The target is a DUF1488 domain-containing protein from Janthinobacterium.

Target sequence: MPYEILRDSIALEQAGDAIRFHLSVFGVEKTCRITVTALRSLDQGQGGDLLVIFDTHRLRIGQRAFSYLSRDLLVSGVVLRALDF

Starting antibody Fv, heavy chain (HC) and light chain (LC), each numbered sequentially from its first residue: VH: EVQLQESGPSLVKPSQTLSLTCSVTGDSSGILIWSWIRKFPGNKLEYMGYILLSGDTYYHPSLKSRISITRDTSKNQYYLQLNSVTTEDTATYYCASVDTFVWGAGTTVTVSS VL: DIVLTQSPATLSVTPGDSVSLSCRASQSVDEVLHWYQQKSHESPRLLIKYATERASGIPSRFSGSGSGTDFTLSINSVETEDFGMYFCQQQMSEPFTFGGGTKLEIK

Structure prediction before any mutation:
Amino acid sequence: MPYEILRDSIALEQAGDAIRFHLSVFGVEKTCRITVTALRSLDQGQGGDLLVIFDTHRLRIGQRAFSYLSRDLLVSGVVLRALDF
Amino acid sequence: EVQLQESGPSLVKPSQTLSLTCSVTGDSSGILIWSWIRKFPGNKLEYMGYILLSGDTYYHPSLKSRISITRDTSKNQYYLQLNSVTTEDTATYYCASVDTFVWGAGTTVTVSS
Amino acid sequence: DIVLTQSPATLSVTPGDSVSLSCRASQSVDEVLHWYQQKSHESPRLLIKYATERASGIPSRFSGSGSGTDFTLSINSVETEDFGMYFCQQQMSEPFTFGGGTKLEIK
């Protein structure tokens, strides 16, 4: 795959409004975020643990981040929101 | 602006090694990913592989046992080596940048006895 | 491998006609799908990147649409310079693949 989520980078942000993760894109590391709203939308609103939701949808989240970041490999990262899914 | 130009032999015998050079001129500072693509008779395009600025490579699985993509950054050149060619390797070969969509003019290689 | 199926294989049109070319992917590529034109004896020319973004210098009569698995290249009012081959390409998953092409020819 031309991208990979770096699993050791996955963390809930201190404000509690997003999960931060790093994505390797053609070997270049990017700092990405997915909002709580996006995670809740992926989970269809069931109210589970955010990190569990992230891991459940990890492949789709990585694919979506890559689809934006492949456009310009000099951009440092992306924020994924509910509308991106 | 950046220009890419392929060079190498136009005729190679079966079982030999095909060696091509991509020469890059102009401003290549924004290009991170360099690739080789070939077009067979009948207009079929095949993505052969790429090399990153880091030197890491990706190769198409059907070619992995006989392809090599390398570079010489001091000469701003990128190389394709394809071992053990057959008539099925007759094609027009292109170098291209993945991330900026720049293509070379192409070079036609015929594999024939 | 992600298979890109282009249809039709050949489009015969008169200059001034408007046409649509289809590219369908065997699995989702989101919008990481590009369109190229290749005229006889030339290298491929990028028309549309990322499904919908017209490349620099490409006339506005060319447009792209779609995401996921179903993509369309539209040419409004075909000009004589537009005849040639059209290819779609995906760069979402390795190996990166091309469609089989659509030939646009004069009727």
């Amino acid at each position: 795959m031309p991208y990979e989520i770096l699993r050791d980078s996955i963390a809930l942000e201190q404000a509690g409004d997003a999960i931060r993760f790093h994505l390797s894109v053609f070997g270049v590391e990017k700092t990405c975020r997915i909002t709580v709203t996006a995670l809740r939308s992926l989970d269809q609103g069931q109210g589970g643990d955010l990190l569990v939701i992230f891991d459940t949808h990890r492949l789709r989240i990585g694919q979506r981040a890559f689809s934006y970041l492949s456009r310009d490999l000099l951009v440092s990262g992306v924020v994924l929101r509910a509308l991106d899914f | 602006e950046v220009q890419l130009q392929e060079s190498g032999p136009s005729l190679v015998k079966p079982s030999q090694t095909l060696s091509l050079t991509c020469s890059v001129t102009g401003d290549s500072s924004g290009i991170l990913i360099w690739s080789w693509i070939r077009k067979f008779p009948g207009n079929k395009l095949e993505y052969m592989g790429y090399i990153l600025l880091s030197g890491d490579t990706y190769y198409h699985p059907s070619l992995k046992s006989r392809i090599s993509i390398t570079r010489d950054t001091s000469k701003n050149q990128y190389y394709l080596q394809l071992n053990s060619v057959t008539t099925e390797d007759t094609a027009t070969y292109y170098c291209a940048s993945v991330d900026t969509f720049v293509w070379g003019a192409g070079t036609t290689v015929t594999v024939s006895s | 491998d992600i298979v890109l199926t282009q249809s039709p294989a050949t489009l015969s049109v008169t200059p001034g006609d408007s046409v649509s070319l289809s590219c369908r992917a065997s699995q989702s590529v989101d919008e990481v799908l590009h369109w190229y034109q290749q005229k006889s004896h030339e290298s491929p020319r990028l028309l549309i990147k990322y499904a919908t973004e017209r490349a620099s210098g490409i006339p506005s009569r060319f447009s792209g649409s779609g995401s996921g698995t179903d993509f369309t290249l539209s040419i409004n009012s075909v000009e004589t310079e537009d005849f040639g081959m059209y290819f779609c390409q995906q760069q979402m998953s390795e190996p990166f693949t091309f469609g089989g092409g659509t030939k646009l020819e004069i009727k």

Every structure and binding outcome here is computed, not measured, so experiments might show something different.

## Trial 1: HC L52F

What happens to binding in the HC L52F mutant, where the edit sits in CDR-H2?

Result: It likely goes down, and by a lot.

In the parent, L52 packs against F26, a phenylalanine in a target loop. With F52 the model no longer settles on a defined way of docking, so there are no new contacts to read. Phenylalanine is bulkier than leucine, and the space beside F26 may not have room for it. The edit is dropped and the parent stays as it was.

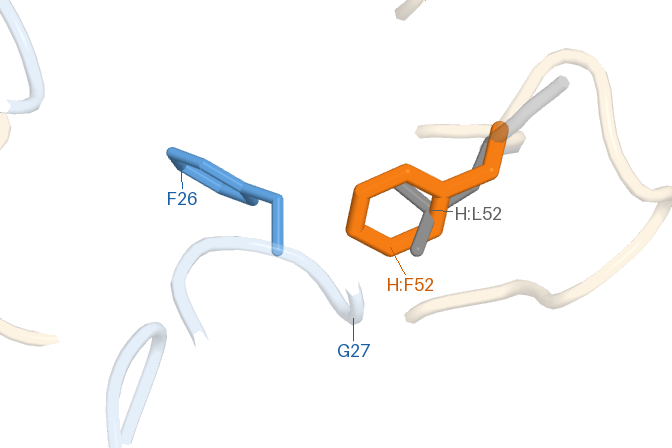
HC L52F laid onto the parent's pose near target F26 and G27, with the old side chain gray, the new one orange and the target's residues blue. Dashes in these pictures mark polar contacts in a single prediction; the text goes by what most predictions agree on, which may be fewer bonds.

## Trial 2: LC Y50D

What verdict would you give LC Y50D, an edit in CDR-L2, for binding the target?

Result: Unfavourable; predicted binding falls sharply.

The parent's Y50 lies against S70 and R71 on a target helix, and its side chain hydrogen-bonds to the backbone of S70. Aspartate might look tempting beside an arginine, yet the mutant gives no trustworthy complex. A likely reason is that aspartate is much smaller and has no ring, so it cannot replace the tyrosine's broad contact. Y50 stays.

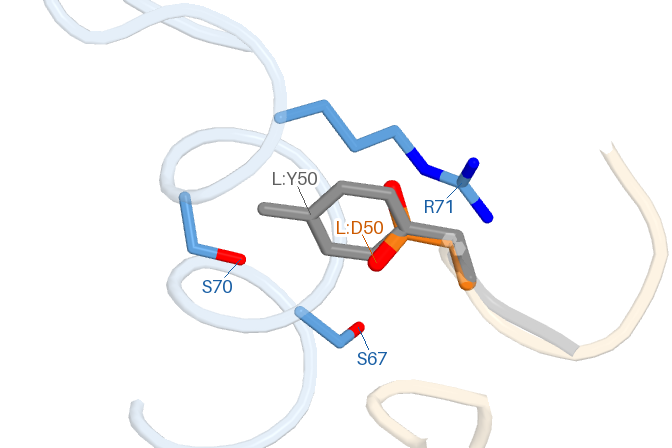
LC Y50D laid onto the parent's pose, with target S67, S70 and R71.

## Trial 3: LC F96M

Real talk, is LC F96M, in CDR-L3, bad news for binding?

Result: Yes, predicted binding suffers badly.

F96 packs on P2, near the start of the target, and on F26. Methionine is also hydrophobic, but the predicted complex loses its definition once it is in place. The missing piece may be the flat aromatic ring, which methionine's flexible chain does not offer. The parent keeps F96.

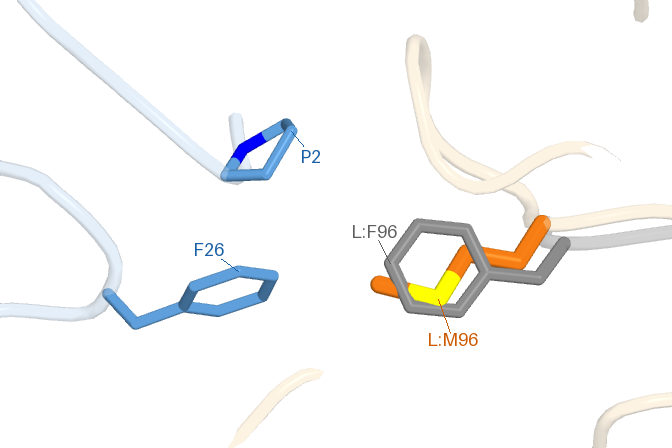
LC F96M beside target P2 and F26.

## Trial 4: HC Y50M

Categorise HC Y50M, in CDR-H2: affinity-enhancing, affinity-reducing, or affinity-neutral.

Result: Affinity-reducing, strongly so by prediction.

Y50 is another parent residue resting on the target's F26. The methionine mutant has no reliably modelled interface. Here too an aromatic side chain gives way to a flexible one, and losing the ring against F26 is a plausible cause. The edit is not carried forward.

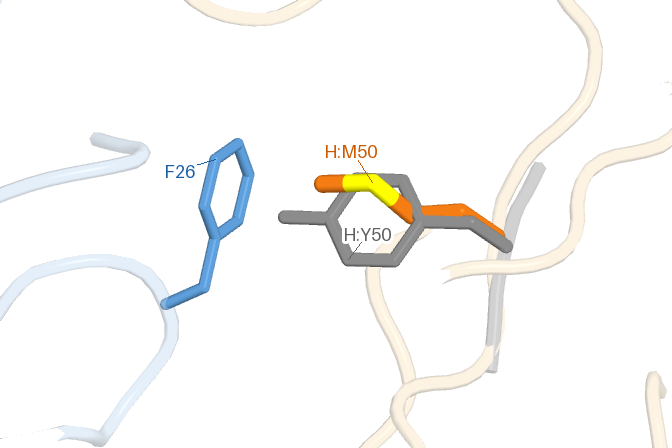
HC Y50M beside target F26.

## Trial 5: LC S93Y

What happens to binding in the LC S93Y mutant, with its edit in CDR-L3?

Result: It likely goes down, again by a large margin.

S93 is a small residue sitting against M1 of the target. Tyrosine is far larger, and the model cannot place the mutant with any confidence. Crowding is the simplest inference: a spot that suits serine may not admit a ring. The parent is unchanged.

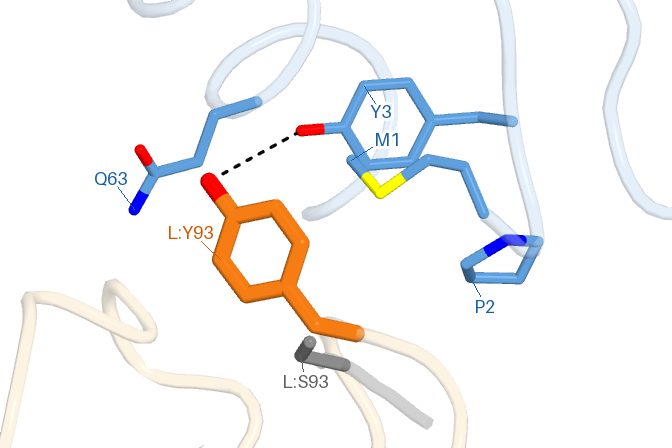
LC S93Y near target M1, P2, Y3 and Q63.

## Trial 6: HC I33E

What verdict would you give HC I33E, in CDR-H1, for binding the target?

Result: Unfavourable; predicted binding drops steeply.

The parent's I33 packs on two hydrophobic target residues, F26 and L73. Glutamate brings a negative charge to that greasy setting, and no dependable docked arrangement emerges. The charge probably costs more there than it can repay. I33 remains.

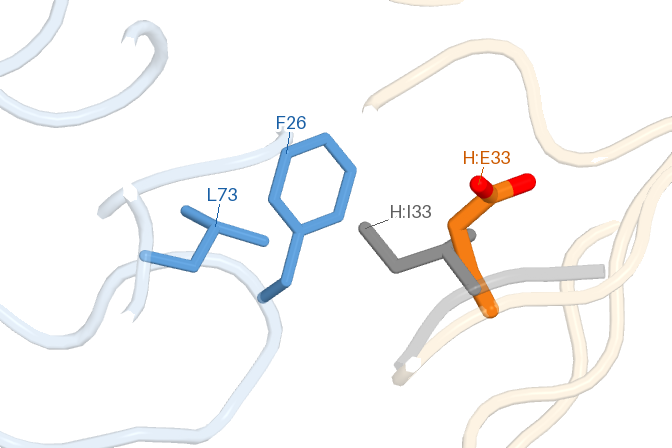
HC I33E laid onto the parent's pose, with target F26 and L73.

## Trial 7: HC I33L

Real talk, is HC I33L, at that same CDR-H1 position, bad news for binding?

Result: Yes, predicted binding suffers heavily.

This edit keeps the side chain hydrophobic and the same size, changing only where it branches. Even so, the confident complex disappears. Beside F26 and L73, shape may matter as well as greasiness, though with no defined pose that stays a guess. The parent goes on with I33.

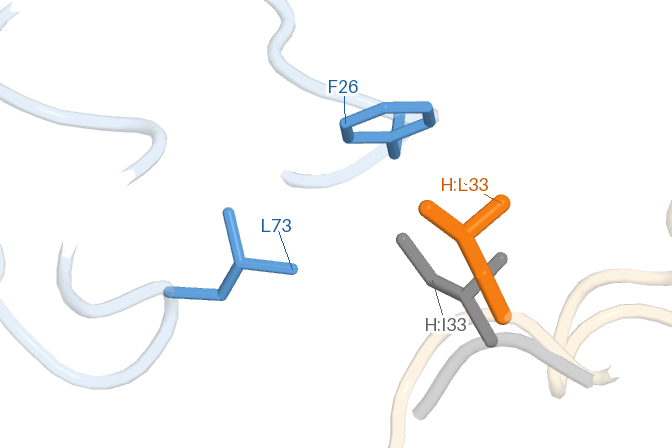
HC I33L laid onto the parent's pose, with target F26 and L73.

## Trial 8: HC L32R

Categorise HC L32R, in CDR-H1: affinity-enhancing, affinity-reducing, or affinity-neutral.

Result: Affinity-enhancing, by prediction.

L32 packs on the target's L73, and R32 does the same. Arginine's long carbon chain can lie against a leucine while its charged end stays in a more polar place, but the listed contacts do not show why the mutant comes out ahead. The edit is kept, so the parent now carries R32.

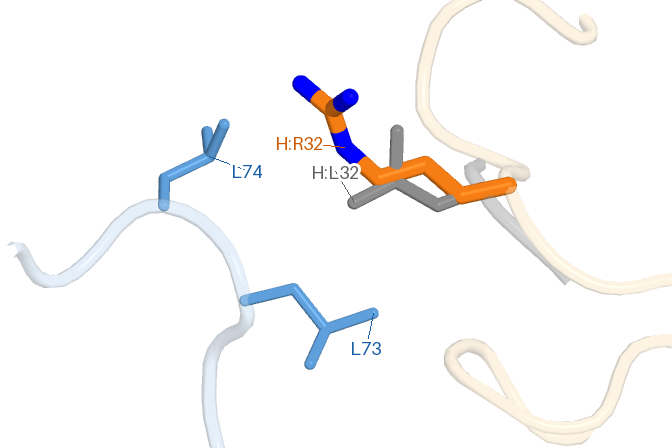
HC L32R near target L73 and L74.

## Trial 9: HC L52N

What happens to binding in the HC L52N mutant, back in CDR-H2?

Result: It likely goes down.

L52 packs on F26. N52 trades that for a side-chain hydrogen bond to F26's backbone, while HC V98 newly packs on the same phenylalanine. Those gains do not appear to make up for the change. Asparagine is polar, so the loss of a hydrophobic partner for F26 is the likely cost. The parent keeps L52.

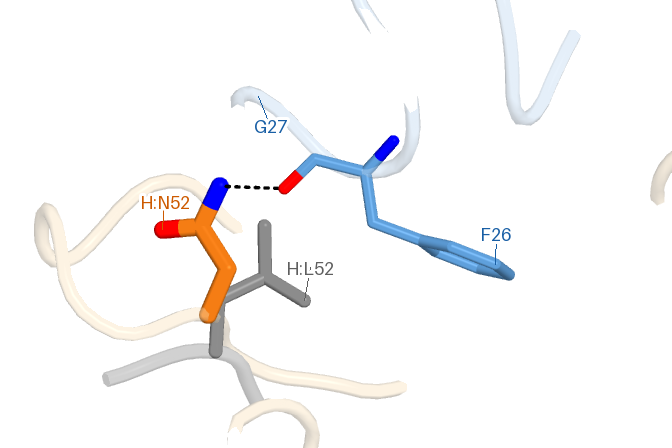
HC L52N near target F26 and G27.

## Trial 10: LC E94D

What verdict would you give LC E94D, in CDR-L3, for binding the target?

Result: Favourable; predicted binding goes up.

E94 hydrogen-bonds through its side chain to the backbone of M1 and packs on M1 and P2. D94 keeps the hydrogen bond and the M1 contact but gives up P2. Aspartate has the same charge on a shorter chain, which may suit this spot, though the contacts alone do not explain the gain. D94 joins R32 in the parent.

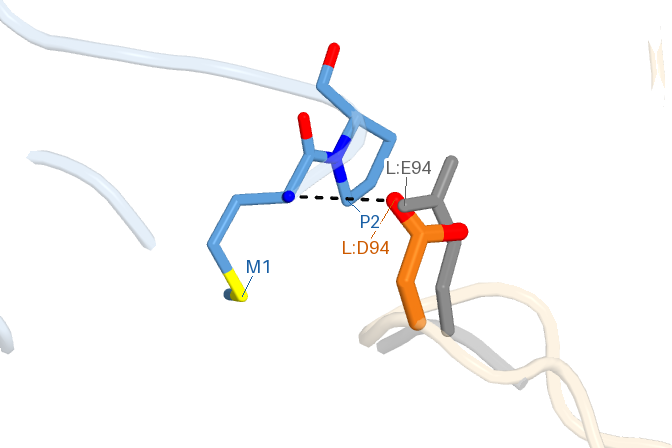
LC E94D near target M1 and P2.

## Trial 11: LC F96K

Real talk, is LC F96K, in CDR-L3, bad news for binding?

Result: Yes, predicted binding suffers greatly.

F96 still packs on P2 and F26 in the current parent. Lysine is long and positively charged, and the mutant yields no credible interface. Like methionine before it, lysine lacks the aromatic ring, and here a charge is added to a hydrophobic contact. F96 stays.

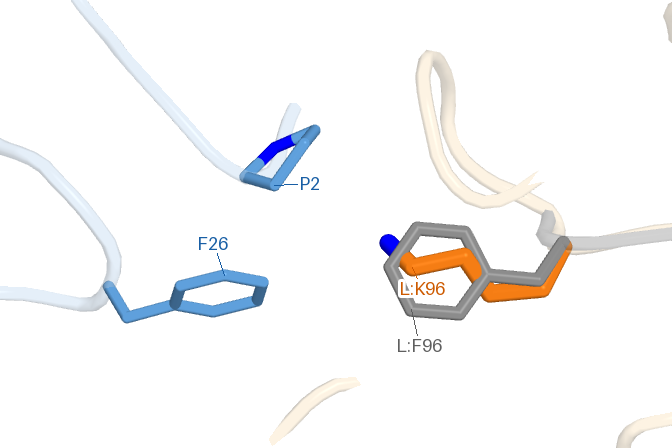
LC F96K laid onto the parent's pose, with target P2 and F26.

## Trial 12: HC R32F

Categorise HC R32F, in CDR-H1: affinity-enhancing, affinity-reducing, or affinity-neutral.

Result: Affinity-reducing, by prediction.

The parent's R32 packs on L73 and L74, and F32 touches the same pair. A hydrophobic ring beside two leucines sounds sensible, yet it is predicted to do worse than arginine. The matching contacts leave the reason open. R32 is retained.

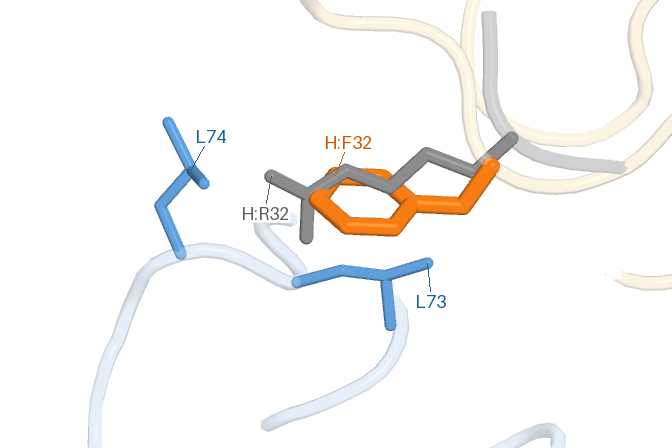
HC R32F near target L73 and L74.

## Trial 13: LC S28D

What happens to binding in the LC S28D mutant, with its edit in CDR-L1?

Result: It likely goes up.

The parent's S28 makes a backbone hydrogen bond to Q63; D28 has little contact there. Around it, LC E31 gains a salt bridge with R71, V32 packs on F66, and Y50 hydrogen-bonds to the S70 side chain, while D30 loses its bond to Q63 and M92 its contact with S67. One plausible reason is that the added negative charge suits a surface with arginines. D28 enters the parent, alongside R32 and D94.

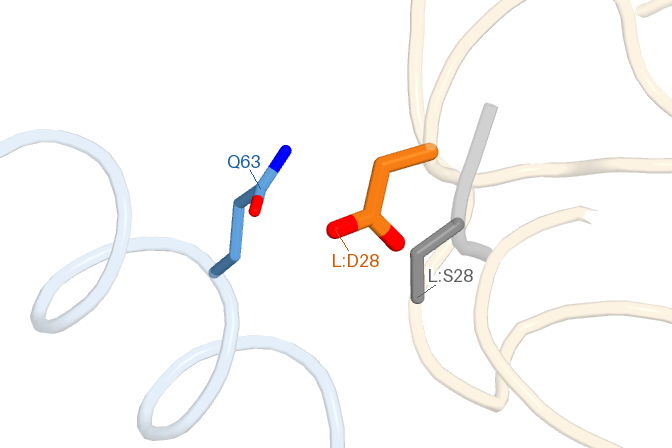
LC S28D near target Q63.

## Trial 14: LC Y50Q

What verdict would you give LC Y50Q, in CDR-L2, for binding the target?

Result: Unfavourable; predicted binding goes down.

Q50 keeps the hydrogen bond to S70's side chain and the packing on R71, but loses the bond to S70's backbone and the packing on S70. Elsewhere, D28 and K49 gain hydrogen bonds, while E31 loses its salt bridge with R64 and HC I33 its contact with L73. Glutamine can hydrogen-bond but has no ring, which probably leaves a weaker contact. The parent keeps Y50.

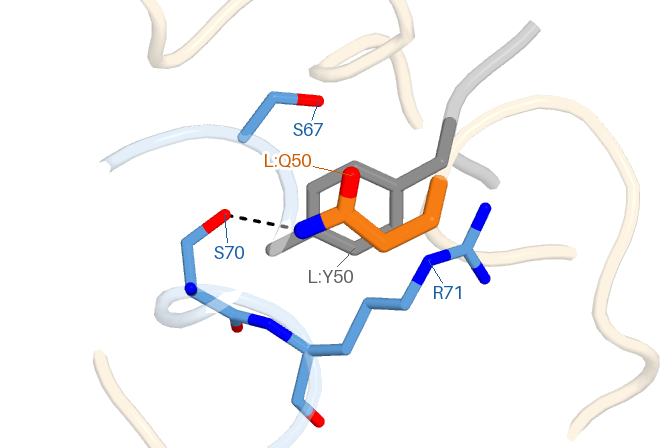
LC Y50Q near target S67, S70 and R71.

## Trial 15: HC S28P

Real talk, is HC S28P, in CDR-H1, bad news for binding?

Result: No, it's neutral news: predicted binding is about the same.

Neither S28 nor P28 has a lasting contact with the target. Elsewhere HC V98 picks up F26 and LC E53 loses its salt bridge with R71. An edit this far from the target would be expected to matter little. It is not adopted.

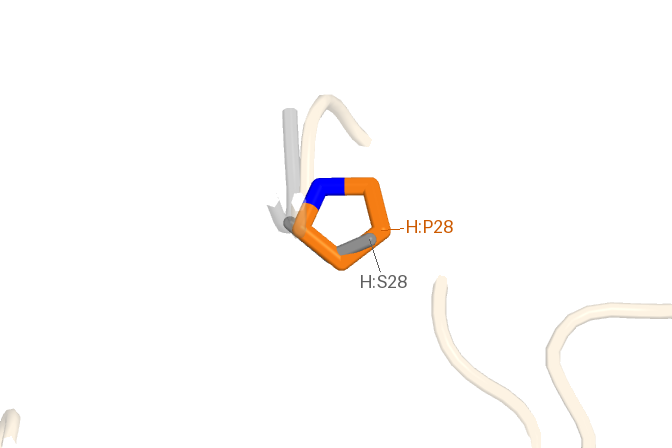
HC S28P, with no target residue close enough to be drawn.

## Trial 16: LC E31T

Categorise LC E31T, in CDR-L1: affinity-enhancing, affinity-reducing, or affinity-neutral.

Result: Affinity-neutral, by prediction.

E31 forms salt bridges with R64 and R71. T31 gives up both and makes one hydrogen bond to R71, while HC R32 gains a contact with L74. Losing two charge pairs might be expected to hurt, but other acids nearby may soften the loss. The parent still carries E31.

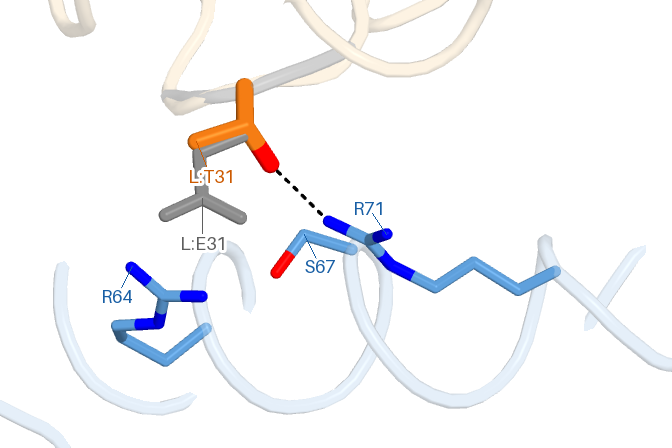
LC E31T near target R64, S67 and R71.

## Trial 17: LC V32L

What happens to binding in the LC V32L mutant, also in CDR-L1?

Result: It likely goes down.

V32 and L32 both pack on F66 and S67 of the target helix. The listed difference is next door, where Y50 loses its hydrogen bond to the S70 side chain. Leucine is slightly larger, and that extra bulk may disturb its surroundings. V32 stays.

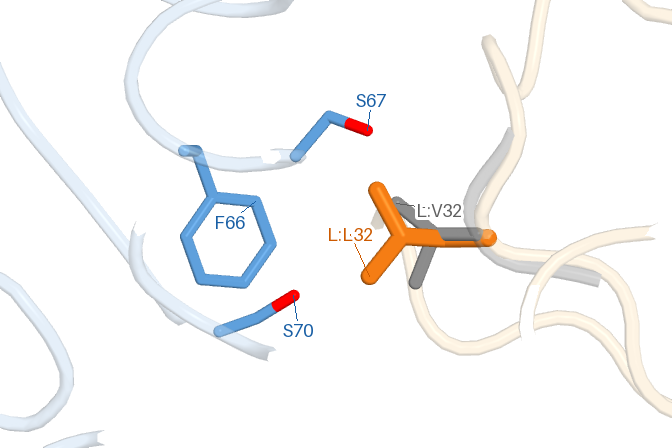
LC V32L near target F66, S67 and S70.

## Trial 18: LC Y50N

What verdict would you give LC Y50N, in CDR-L2, for binding the target?

Result: Unfavourable; predicted binding goes down.

Y50 makes hydrogen bonds to both the backbone and side chain of S70 and packs on S70 and R71. N50 keeps only the R71 contact. Asparagine is polar but short and ringless, so it probably cannot cover the same ground. The parent is left as it was.

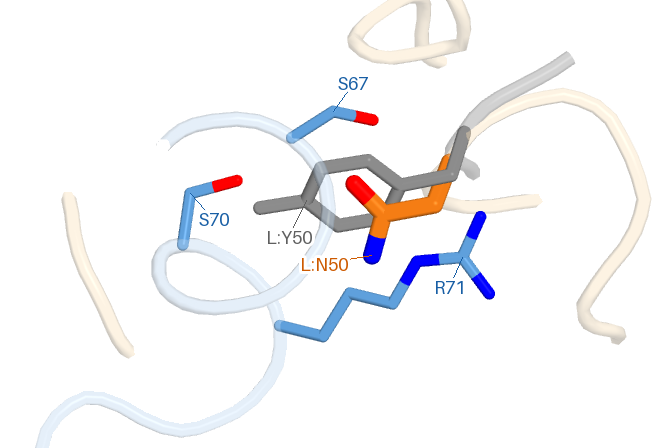
LC Y50N near target S67, S70 and R71.

## The overall best

The best design is the parent that stands after these trials: the starting antibody with HC L32R + LC E94D + LC S28D. It is predicted to bind far better than the start.

Final design: VH: EVQLQESGPSLVKPSQTLSLTCSVTGDSSGIRIWSWIRKFPGNKLEYMGYILLSGDTYYHPSLKSRISITRDTSKNQYYLQLNSVTTEDTATYYCASVDTFVWGAGTTVTVSS VL: DIVLTQSPATLSVTPGDSVSLSCRASQDVDEVLHWYQQKSHESPRLLIKYATERASGIPSRFSGSGSGTDFTLSINSVETEDFGMYFCQQQMSDPFTFGGGTKLEIK

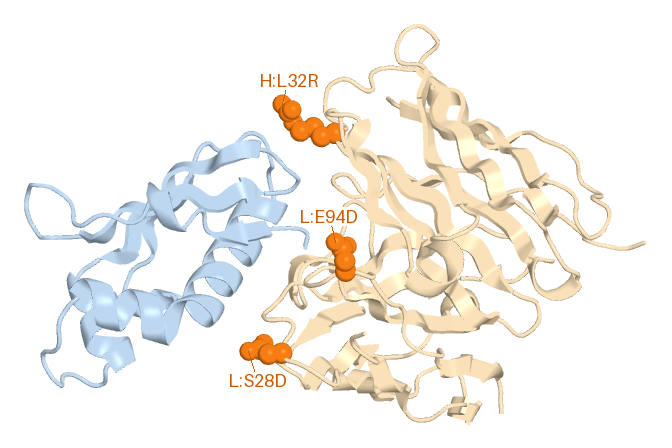
The whole final complex, with the target pale blue, the binder pale orange, and the side chains that differ from the start as orange spheres.

## What this target wants from a binder

The predictions favor a hydrophobic cluster around the target's F26: HC I33, Y50 and L52 with LC F96. Keep isoleucine at HC 33, since both glutamate and leucine fare far worse. Keep leucine at HC 52, where a larger ring and a polar side chain both lose. HC 50 and LC 96 appear to need their aromatic rings.

On the helix carrying S67, S70 and R71, LC Y50 looks like an anchor: aspartate, glutamine and asparagine are all predicted to be worse. LC V32 is better left as valine. Acidic residues in the light chain suit the arginines R64 and R71, and D28 may help in the same way, though E31 can become threonine at little predicted cost.

At the edges, arginine is favored over leucine and phenylalanine at HC 32, and aspartate over glutamate at LC 94, for reasons the contacts leave unclear. Avoid a bulky ring at LC 93, charge against F26, and the assumption that a similar side chain will be a safe swap.